Q: What surface of the target does this nanobody cover? The target is a HicB-like antitoxin domain-containing protein from Candidatus Magnetobacterium casensis.

Target sequence: MLLLKILAKQGIIAESRDYKVLMKLDGGEMREVILYPGEDGYWVVECPSLPGCVSQGKTKKEAIKNIKEAISCYIHALEEDNLPVPKEKFEVSVVVI

Starting nanobody: QVQLVESGGGLVQPGGSLRLSCVASGFTLRFYTMNWFRQAPGKEREFVAGVDPFGGPTYYADSVKGRFTVSRDDAKNTVYLQMNSLKPEDTGVYYCKRRGTIYSPELWGQGTQVTVSS

Here is the predicted structure of the unmutated complex.
Amino acid sequence: MLLLKILAKQGIIAESRDYKVLMKLDGGEMREVILYPGEDGYWVVECPSLPGCVSQGKTKKEAIKNIKEAISCYIHALEEDNLPVPKEKFEVSVVVI
Amino acid sequence: QVQLVESGGGLVQPGGSLRLSCVASGFTLRFYTMNWFRQAPGKEREFVAGVDPFGGPTYYADSVKGRFTVSRDDAKNTVYLQMNSLKPEDTGVYYCKRRGTIYSPELWGQGTQVTVSS
Repeated sequence: MLLLKILAKQGIIAESRDYKVLMKLDGGEMREVILYPGEDGYWVVECPSLPGCVSQGKTKKEAIKNIKEAISCYIHALEEDNLPVPKEKFEVSVVVI
Repeated sequence: QVQLVESGGGLVQPGGSLRLSCVASGFTLRFYTMNWFRQAPGKEREFVAGVDPFGGPTYYADSVKGRFTVSRDDAKNTVYLQMNSLKPEDTGVYYCKRRGTIYSPELWGQGTQVTVSS
């Protein structure tokens, strides 16, 4: 429900797969990210498997580069705090309502 | 309650400097991208600067690059905007924003006035 609300609010059309990207991290781990335009003229990228892990960029390419770094930093911070790192479950879907 | 409170605005001469602060309450700043926006009278709100969490990148509007520096201190739950070489066109209300996520809605502060005038 929350994911659908955010995607609908941002104008992301469920028919386009260009807004779901599978990202390979430096350790070989895979993470799904969602890419959408932000209100501030920046592209926004979120990693749904890591709650609150978001980045941005002036272009799609820059935003994808930045979220890769943000994911790595997010995971490192959890590990430093001895908190569990959520697993990627490959459950992101975009739907037309 | 979840809120952002900006401070540090004021009247300053052209070429002067100000440092804005944005204190977060009711949530941990550590995990969020934080942005600064500004709104001049009669104009739409515009992006100024932003900073990603965990030592991530900073972002700047072209109009402020080289003059403004955004930073964060997650231990103090605070974001800063250092504004140098201020110009009259920098005048406006400056807002701190927590970028919305699929888990948490965006959050805006109430703003702090910056006036650059002789």

A: It covers one side of the target's helix from Asn66 to Asp81, the strand from Val54 to Gln56, and a stretch from Glu39 to Pro51 rich in acidic residues and prolines. Numbering runs sequentially along each chain, without an antibody scheme. All structures and changes in binding described here are computed, not measured.

Q: Each trial is compared with the baseline, the best design so far. What happens on changing the binder's Thr101 to Leu?

A: Thr101, in CDR3, rests against the target's Val54. The mutation is predicted to weaken binding and is dropped. No reliable pose emerges, so it is only a guess that leucine is too bulky here.

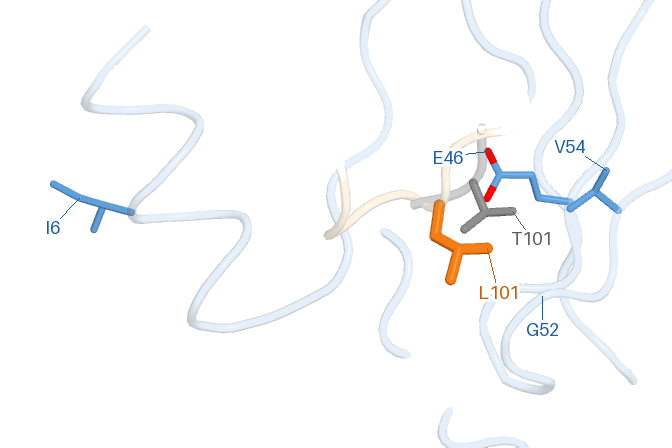
Thr101 to Leu near the target's Glu46, Gly52 and Val54, with the old side chain gray, the new one orange and target residues blue. Here and below, any dashes link polar atoms that lie close in one sampled model; the text goes by what most predictions agree on, which may be fewer bonds.

Q: What about its neighbor, Ile102 to Thr?

A: Ile102 lies against the target's Glu46 and Pro48, and its backbone hydrogen-bonds to that glutamate. Predicted affinity is essentially unchanged, so isoleucine stays. Threonine keeps the backbone bond and adds another to Glu46, which may offset its lost packing on Pro48.

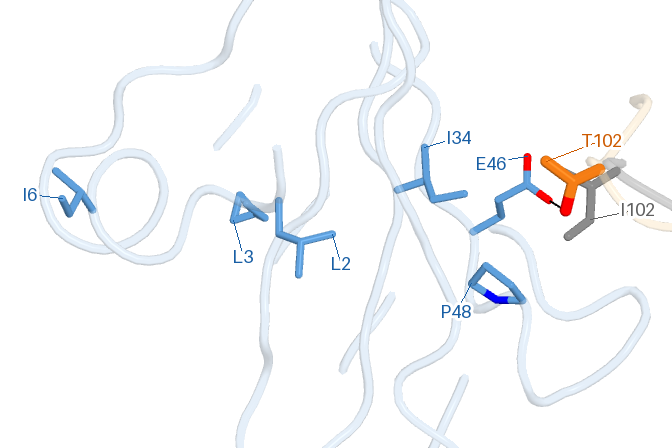
Ile102 to Thr beside the target's Glu46 and Pro48.

Q: How do Phe54 to Gly and Arg99 to Ala fare together?

A: Phe54, in CDR2, covers the target's Cys73, Tyr74 and Ala77. Arg99, in CDR3, forms a salt bridge with the target's Asp40, hydrogen-bonds to Gln56 and touches Val44. The pair is favored by the calculation and enters the baseline.

Gly54 only grazes the helix, and Ala99 sits against the target's Val54. Some contacts disappear elsewhere, but the binder's Tyr32 and Thr33 gain contacts with the target's Gly52, and Arg30 bonds to the backbone of the target's Ala77. Removing two large side chains may let CDR1 settle closer, though neither mutation can be credited alone.

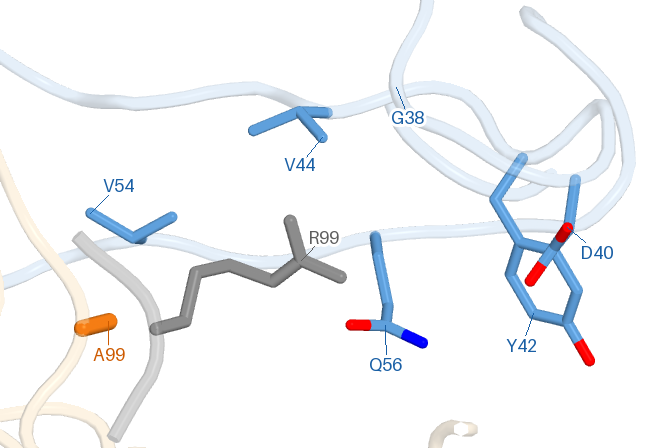
Arg99 to Ala among the target's Asp40, Val44, Val54 and Gln56.

Q: What does Thr101 to Asn do?

A: Thr101 now makes only glancing contact with the target's Glu46, Gly52 and Val54. The variant ranks far lower and is discarded. It has no dependable pose to inspect. Since leucine is also disfavored, threonine's compact, branched shape may help organize the loop.

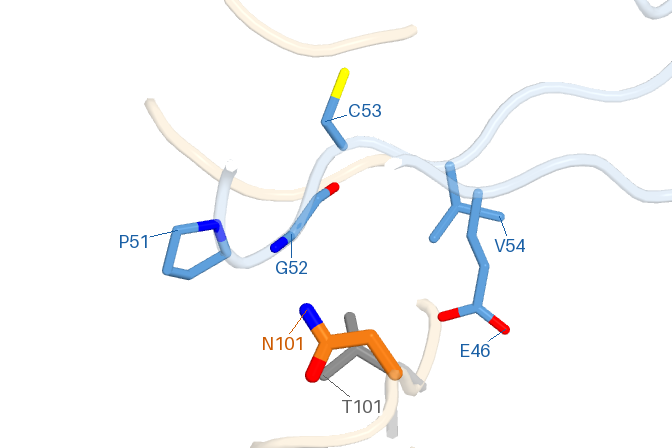
Thr101 to Asn near the target's Glu46, Gly52 and Val54.

Q: And Gly55 to Asn, in CDR2?

A: Gly55 just brushes the target's Cys73. Predicted affinity rises, and Asn55 is carried forward. Asparagine is just as peripheral, while the binder's Arg30 gains packing against the target's Asp81. The local contacts do not explain the gain.

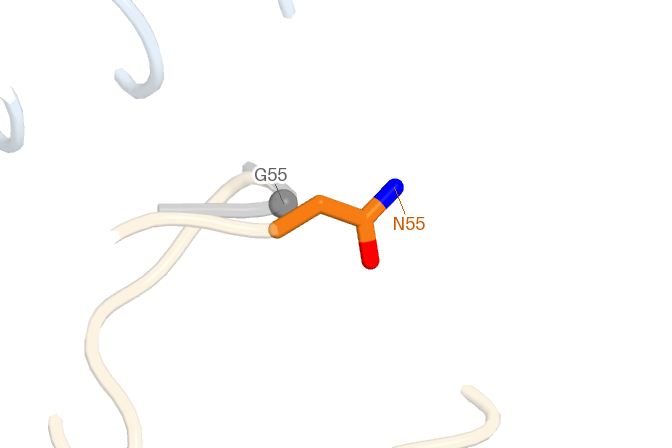
Gly55 to Asn, with no target residue near enough to draw.

Q: How does Ile102 to Leu compare?

A: Ile102 has its backbone bond to the target's Glu46 and leans on Pro48. The calculation disfavors leucine, so the baseline stands. Both contacts survive, and leucine also reaches the target's Lys5. Isoleucine and threonine both branch at the beta carbon, so that shape may suit the loop better.

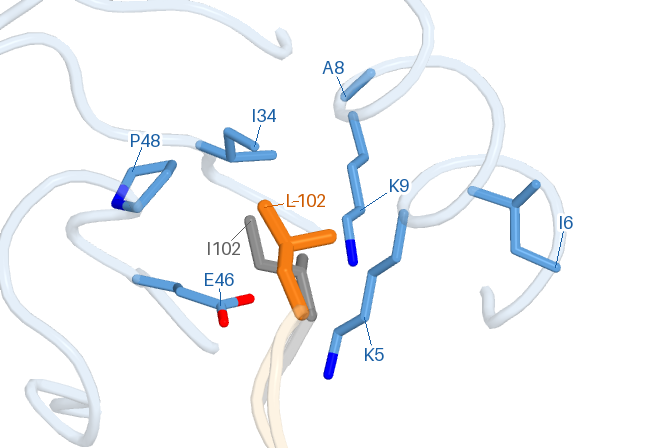
Ile102 to Leu near the target's Lys5, Glu46 and Pro48.

Q: What comes of Arg30 to Ser, in CDR1?

A: Arg30 forms salt bridges with the target's Glu80 and Asp81 and hydrogen-bonds to the backbone of Ala77. The mutation is predicted to weaken binding greatly and is not kept. The pose becomes uncertain. Serine has neither the reach nor the positive charge to pair with this acidic end of the helix, which probably accounts for the loss.

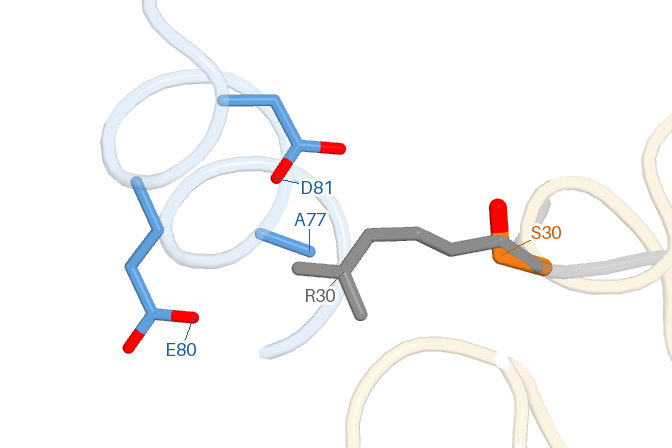
Arg30 to Ser, overlaid on the baseline's pose, with the target's Ala77, Glu80 and Asp81.

Q: What about Tyr32 to Leu combined with Thr33 to Val?

A: Tyr32 rests on the target's Gly52. Thr33 hydrogen-bonds to the backbone of the target's Gly52 and Val54 and also packs against that valine. Predicted affinity falls sharply, and both mutations are dropped. There is no trustworthy pose. Valine lacks threonine's hydroxyl and leucine lacks tyrosine's flat ring, so either or both could be responsible.

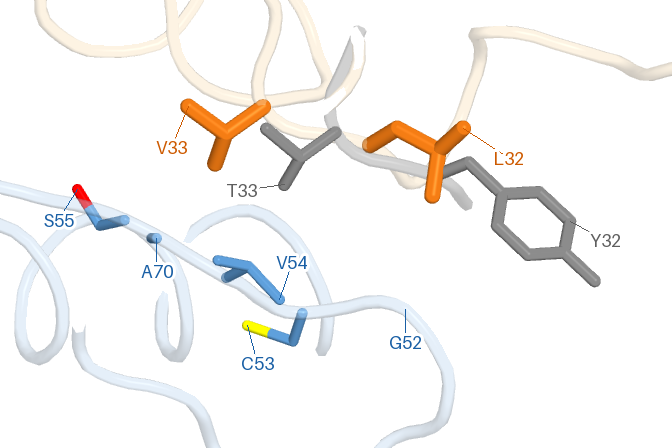
Tyr32 to Leu and Thr33 to Val near the target's Gly52 and Val54.

Q: How does Tyr59 to Thr turn out?

A: Tyr59, in CDR2, hydrogen-bonds to the target's Ser55 and lies across Ser55, Gln56 and Asn66. Threonine ranks far higher and joins the baseline. It packs against the target's Gln56 and hydrogen-bonds to both its side chain and backbone. The binder's Asn35 also bonds to that glutamine, and the backbone of framework Phe47 bonds to the target's Asp40.

A short polar side chain seems to let the strand sit more snugly, even though the binder's Glu46 now lies near the like-charged Asp40 of the target.

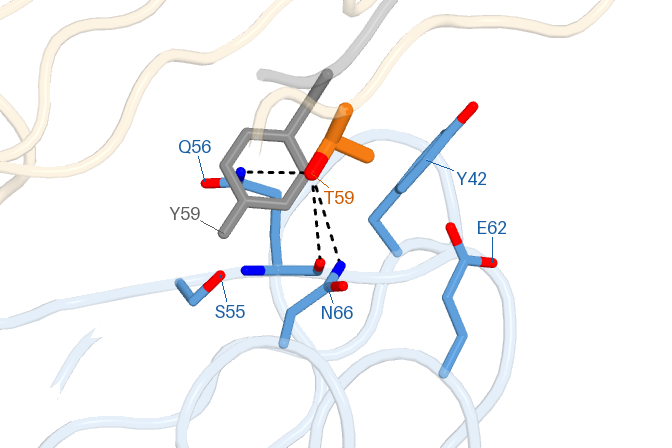
Tyr59 to Thr beside the target's Ser55, Gln56 and Asn66.

Q: What does Thr101 to Asn do on this baseline?

A: Thr101 still only skims the target's Glu46, Gly52 and Val54. Asparagine is disfavored by the calculation, so threonine remains. The light contacts persist, but the binder's Ile102 loses packing on the target's Glu46. That fits the idea that position 101 helps place its neighbor.

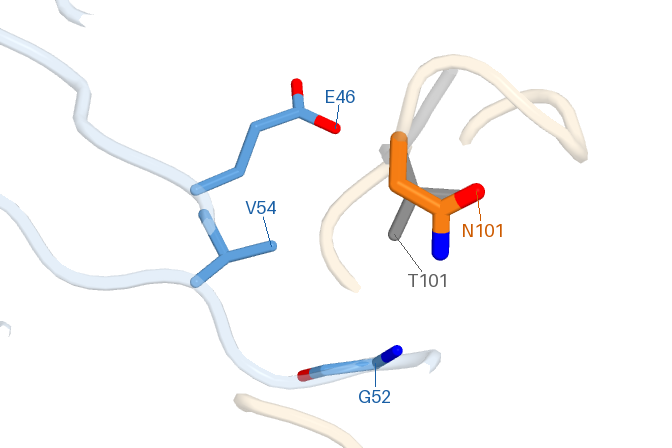
Thr101 to Asn with the target's Glu46, Gly52 and Val54.

Q: And Gly50 to Leu?

A: Gly50, in CDR2, makes faint contact with the target's Gln56. The variant ranks lower and is set aside. Leucine does pack against Gln56, but the binder's Asn35 and Thr59 each lose a hydrogen bond to it. The added bulk probably crowds out these polar partners.

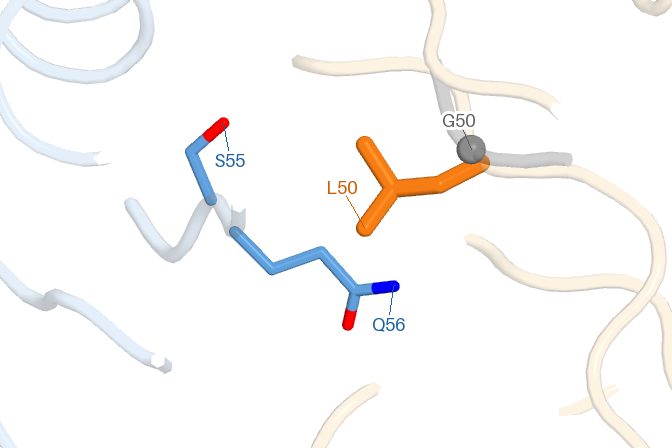
Gly50 to Leu next to the target's Ser55 and Gln56.

Q: What is the effect of Asp52 to Asn?

A: Asp52, in CDR2, hydrogen-bonds to the target's Ser55 and packs against Ser55 and Ala70. Predicted affinity falls steeply, so aspartate stays. Asparagine makes the same contacts, which leaves the loss unexplained by them. A charged carboxylate may accept a stronger hydrogen bond or support the loop better than a neutral amide.

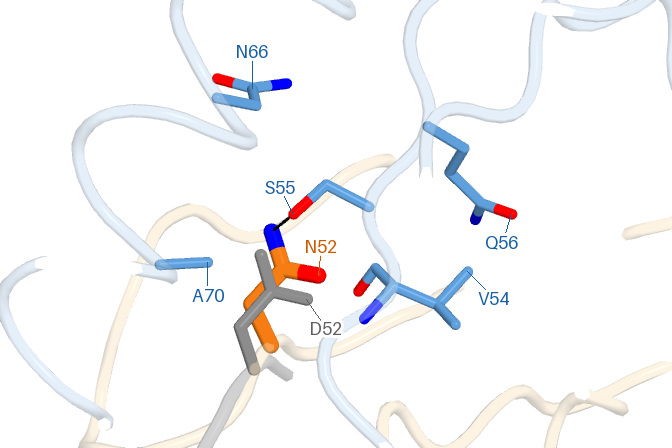
Asp52 to Asn near the target's Ser55 and Ala70.

Q: What happens with Phe31 to Ile?

A: Phe31, in CDR1, nestles among the target's Tyr74, Ala77, Leu78 and Leu83. The calculation strongly disfavors this mutation, and it is dropped. Isoleucine keeps only Tyr74, and the binder's Thr59, Ile102 and Tyr103 also lose contacts. This hydrophobic patch appears to need a broad ring to span it.

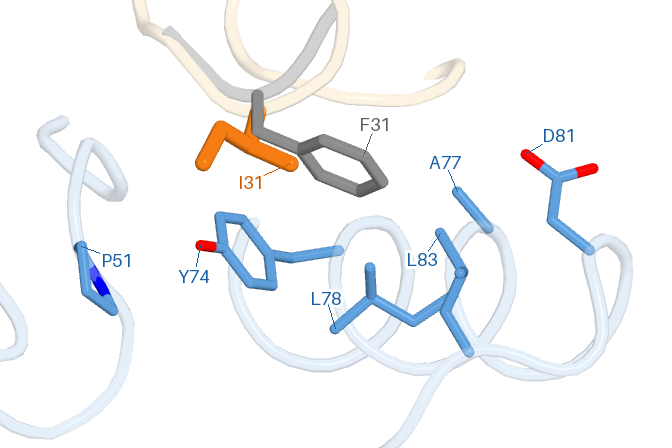
Phe31 to Ile among the target's Tyr74, Ala77, Leu78 and Leu83.

Q: What about Tyr32 to Phe?

A: Tyr32 lies on the target's Gly52. The two designs rank about equally, and tyrosine is retained. Phenylalanine makes the same contact, suggesting that the hydroxyl contributes little.

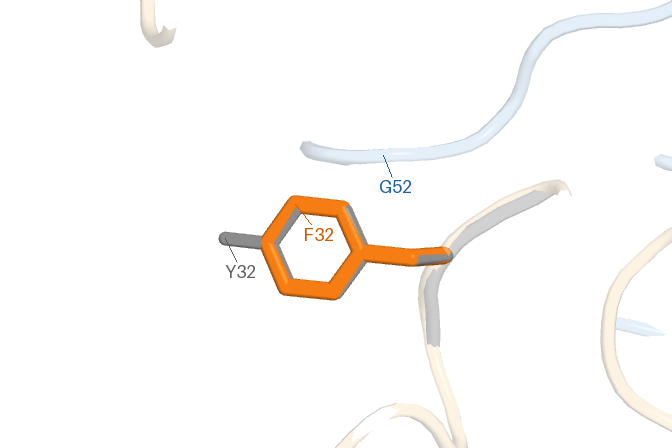
Tyr32 to Phe beside the target's Gly52.

Q: How do Asp52 to Asn and Thr101 to Asn behave in combination?

A: Asp52 bonds to the target's Ser55 and touches Ala70, while Thr101 grazes the target's Glu46, Gly52 and Val54. Together the mutations are predicted to weaken binding severely, and neither is kept. No reliable pose is found. Each is disfavored alone on this baseline, and there is no sign that one compensates for the other.

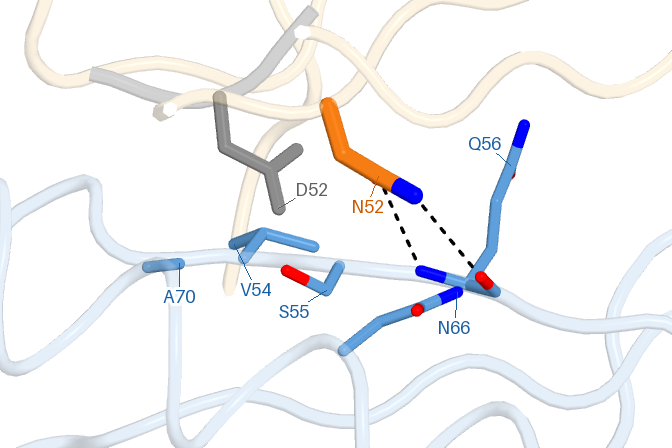
Asp52 to Asn with the target's Val54, Ser55, Gln56 and Ala70.

Q: What does Pro53 to Ala do?

A: Pro53, in CDR2, sits against the target's Tyr74. Alanine is predicted to strengthen binding and enters the baseline. It keeps that contact, while the binder's Tyr32 and Thr33 lose packing and hydrogen bonds, respectively, with the target's Gly52. The contacts do not account for the gain, though removing proline's ring may let the loop relax.

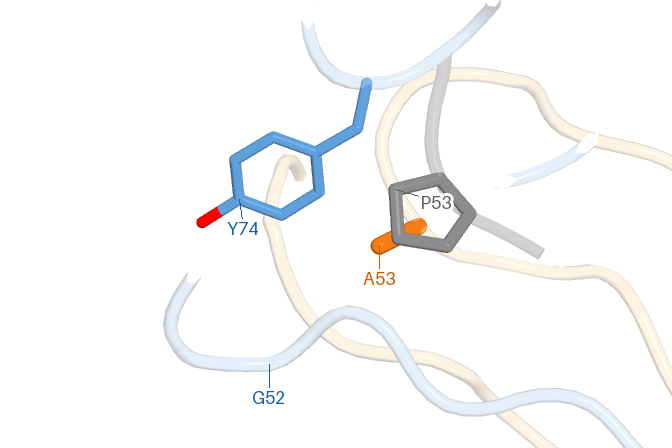
Pro53 to Ala near the target's Gly52 and Tyr74.

Q: And Asp52 to Ala?

A: Asp52 still hydrogen-bonds to the target's Ser55 and packs on Ser55 and Ala70. Alanine ranks much lower and is not adopted. It loses the bond and only brushes the target's Val54 and Ala70, while the binder's Arg30 and Tyr103 lose some packing too. With asparagine also strongly disfavored, the carboxylate itself seems to matter.

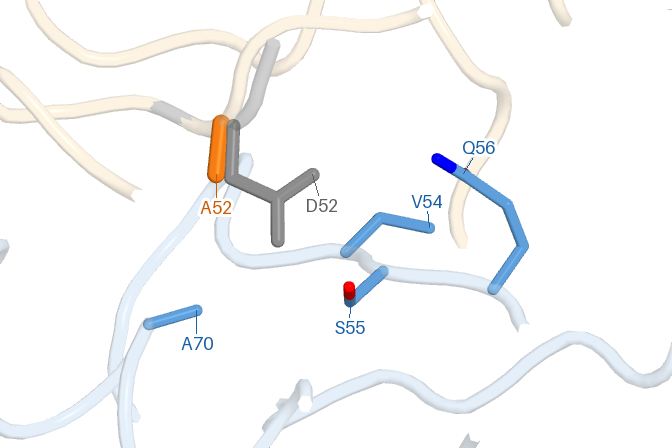
Asp52 to Ala near the target's Val54, Ser55 and Ala70.

Q: Which design is best overall?

A: It is the one carrying Pro53 to Ala, Phe54 to Gly, Gly55 to Asn, Tyr59 to Thr and Arg99 to Ala. It ranks far above the starting nanobody, and its interface is modelled with confidence.

Final sequence: QVQLVESGGGLVQPGGSLRLSCVASGFTLRFYTMNWFRQAPGKEREFVAGVDAGNGPTTYADSVKGRFTVSRDDAKNTVYLQMNSLKPEDTGVYYCKRAGTIYSPELWGQGTQVTVSS

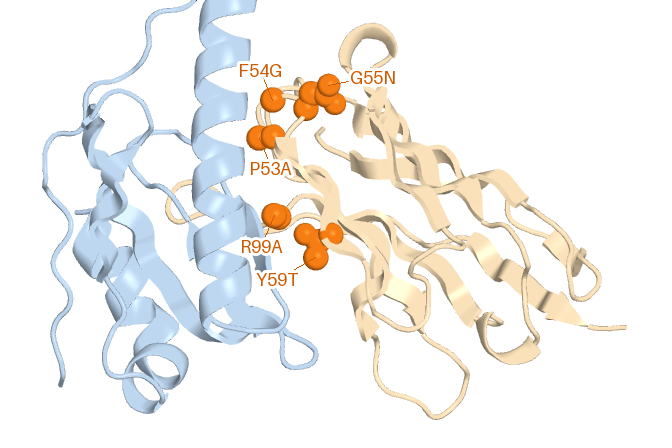
The final complex, with the target pale blue, the binder pale orange and the side chains that differ from the start as orange spheres.

Q: What does this target want from a binder?

A: Along the target's helix, the predictions favor a long, positive side chain at binder position 30, facing Glu80 and Asp81, and an aromatic ring at position 31, spanning Tyr74, Ala77, Leu78 and Leu83. Along the target's strand, they favor aspartate at binder position 52 for Ser55 and a short, polar threonine at position 59 for Gln56, with glycine at position 50 leaving room.

In CDR3 they favor threonine at 101 and a beta-branched residue at 102, beside the target's Glu46. The binder's Tyr103 also contacts the target's Pro48 and Pro51, but is untested. Alanine at binder position 53 and asparagine at 55 are favored for less clear reasons, and small residues at 54 and 99 are supported only as a pair.

The predictions argue against shrinking the binder's Arg30 or Phe31, neutralizing Asp52, adding bulk at Gly50, or putting leucine or asparagine at 101. Either tyrosine or phenylalanine serves at binder position 32, but replacing that ring and Thr33 together with aliphatic residues is strongly disfavored.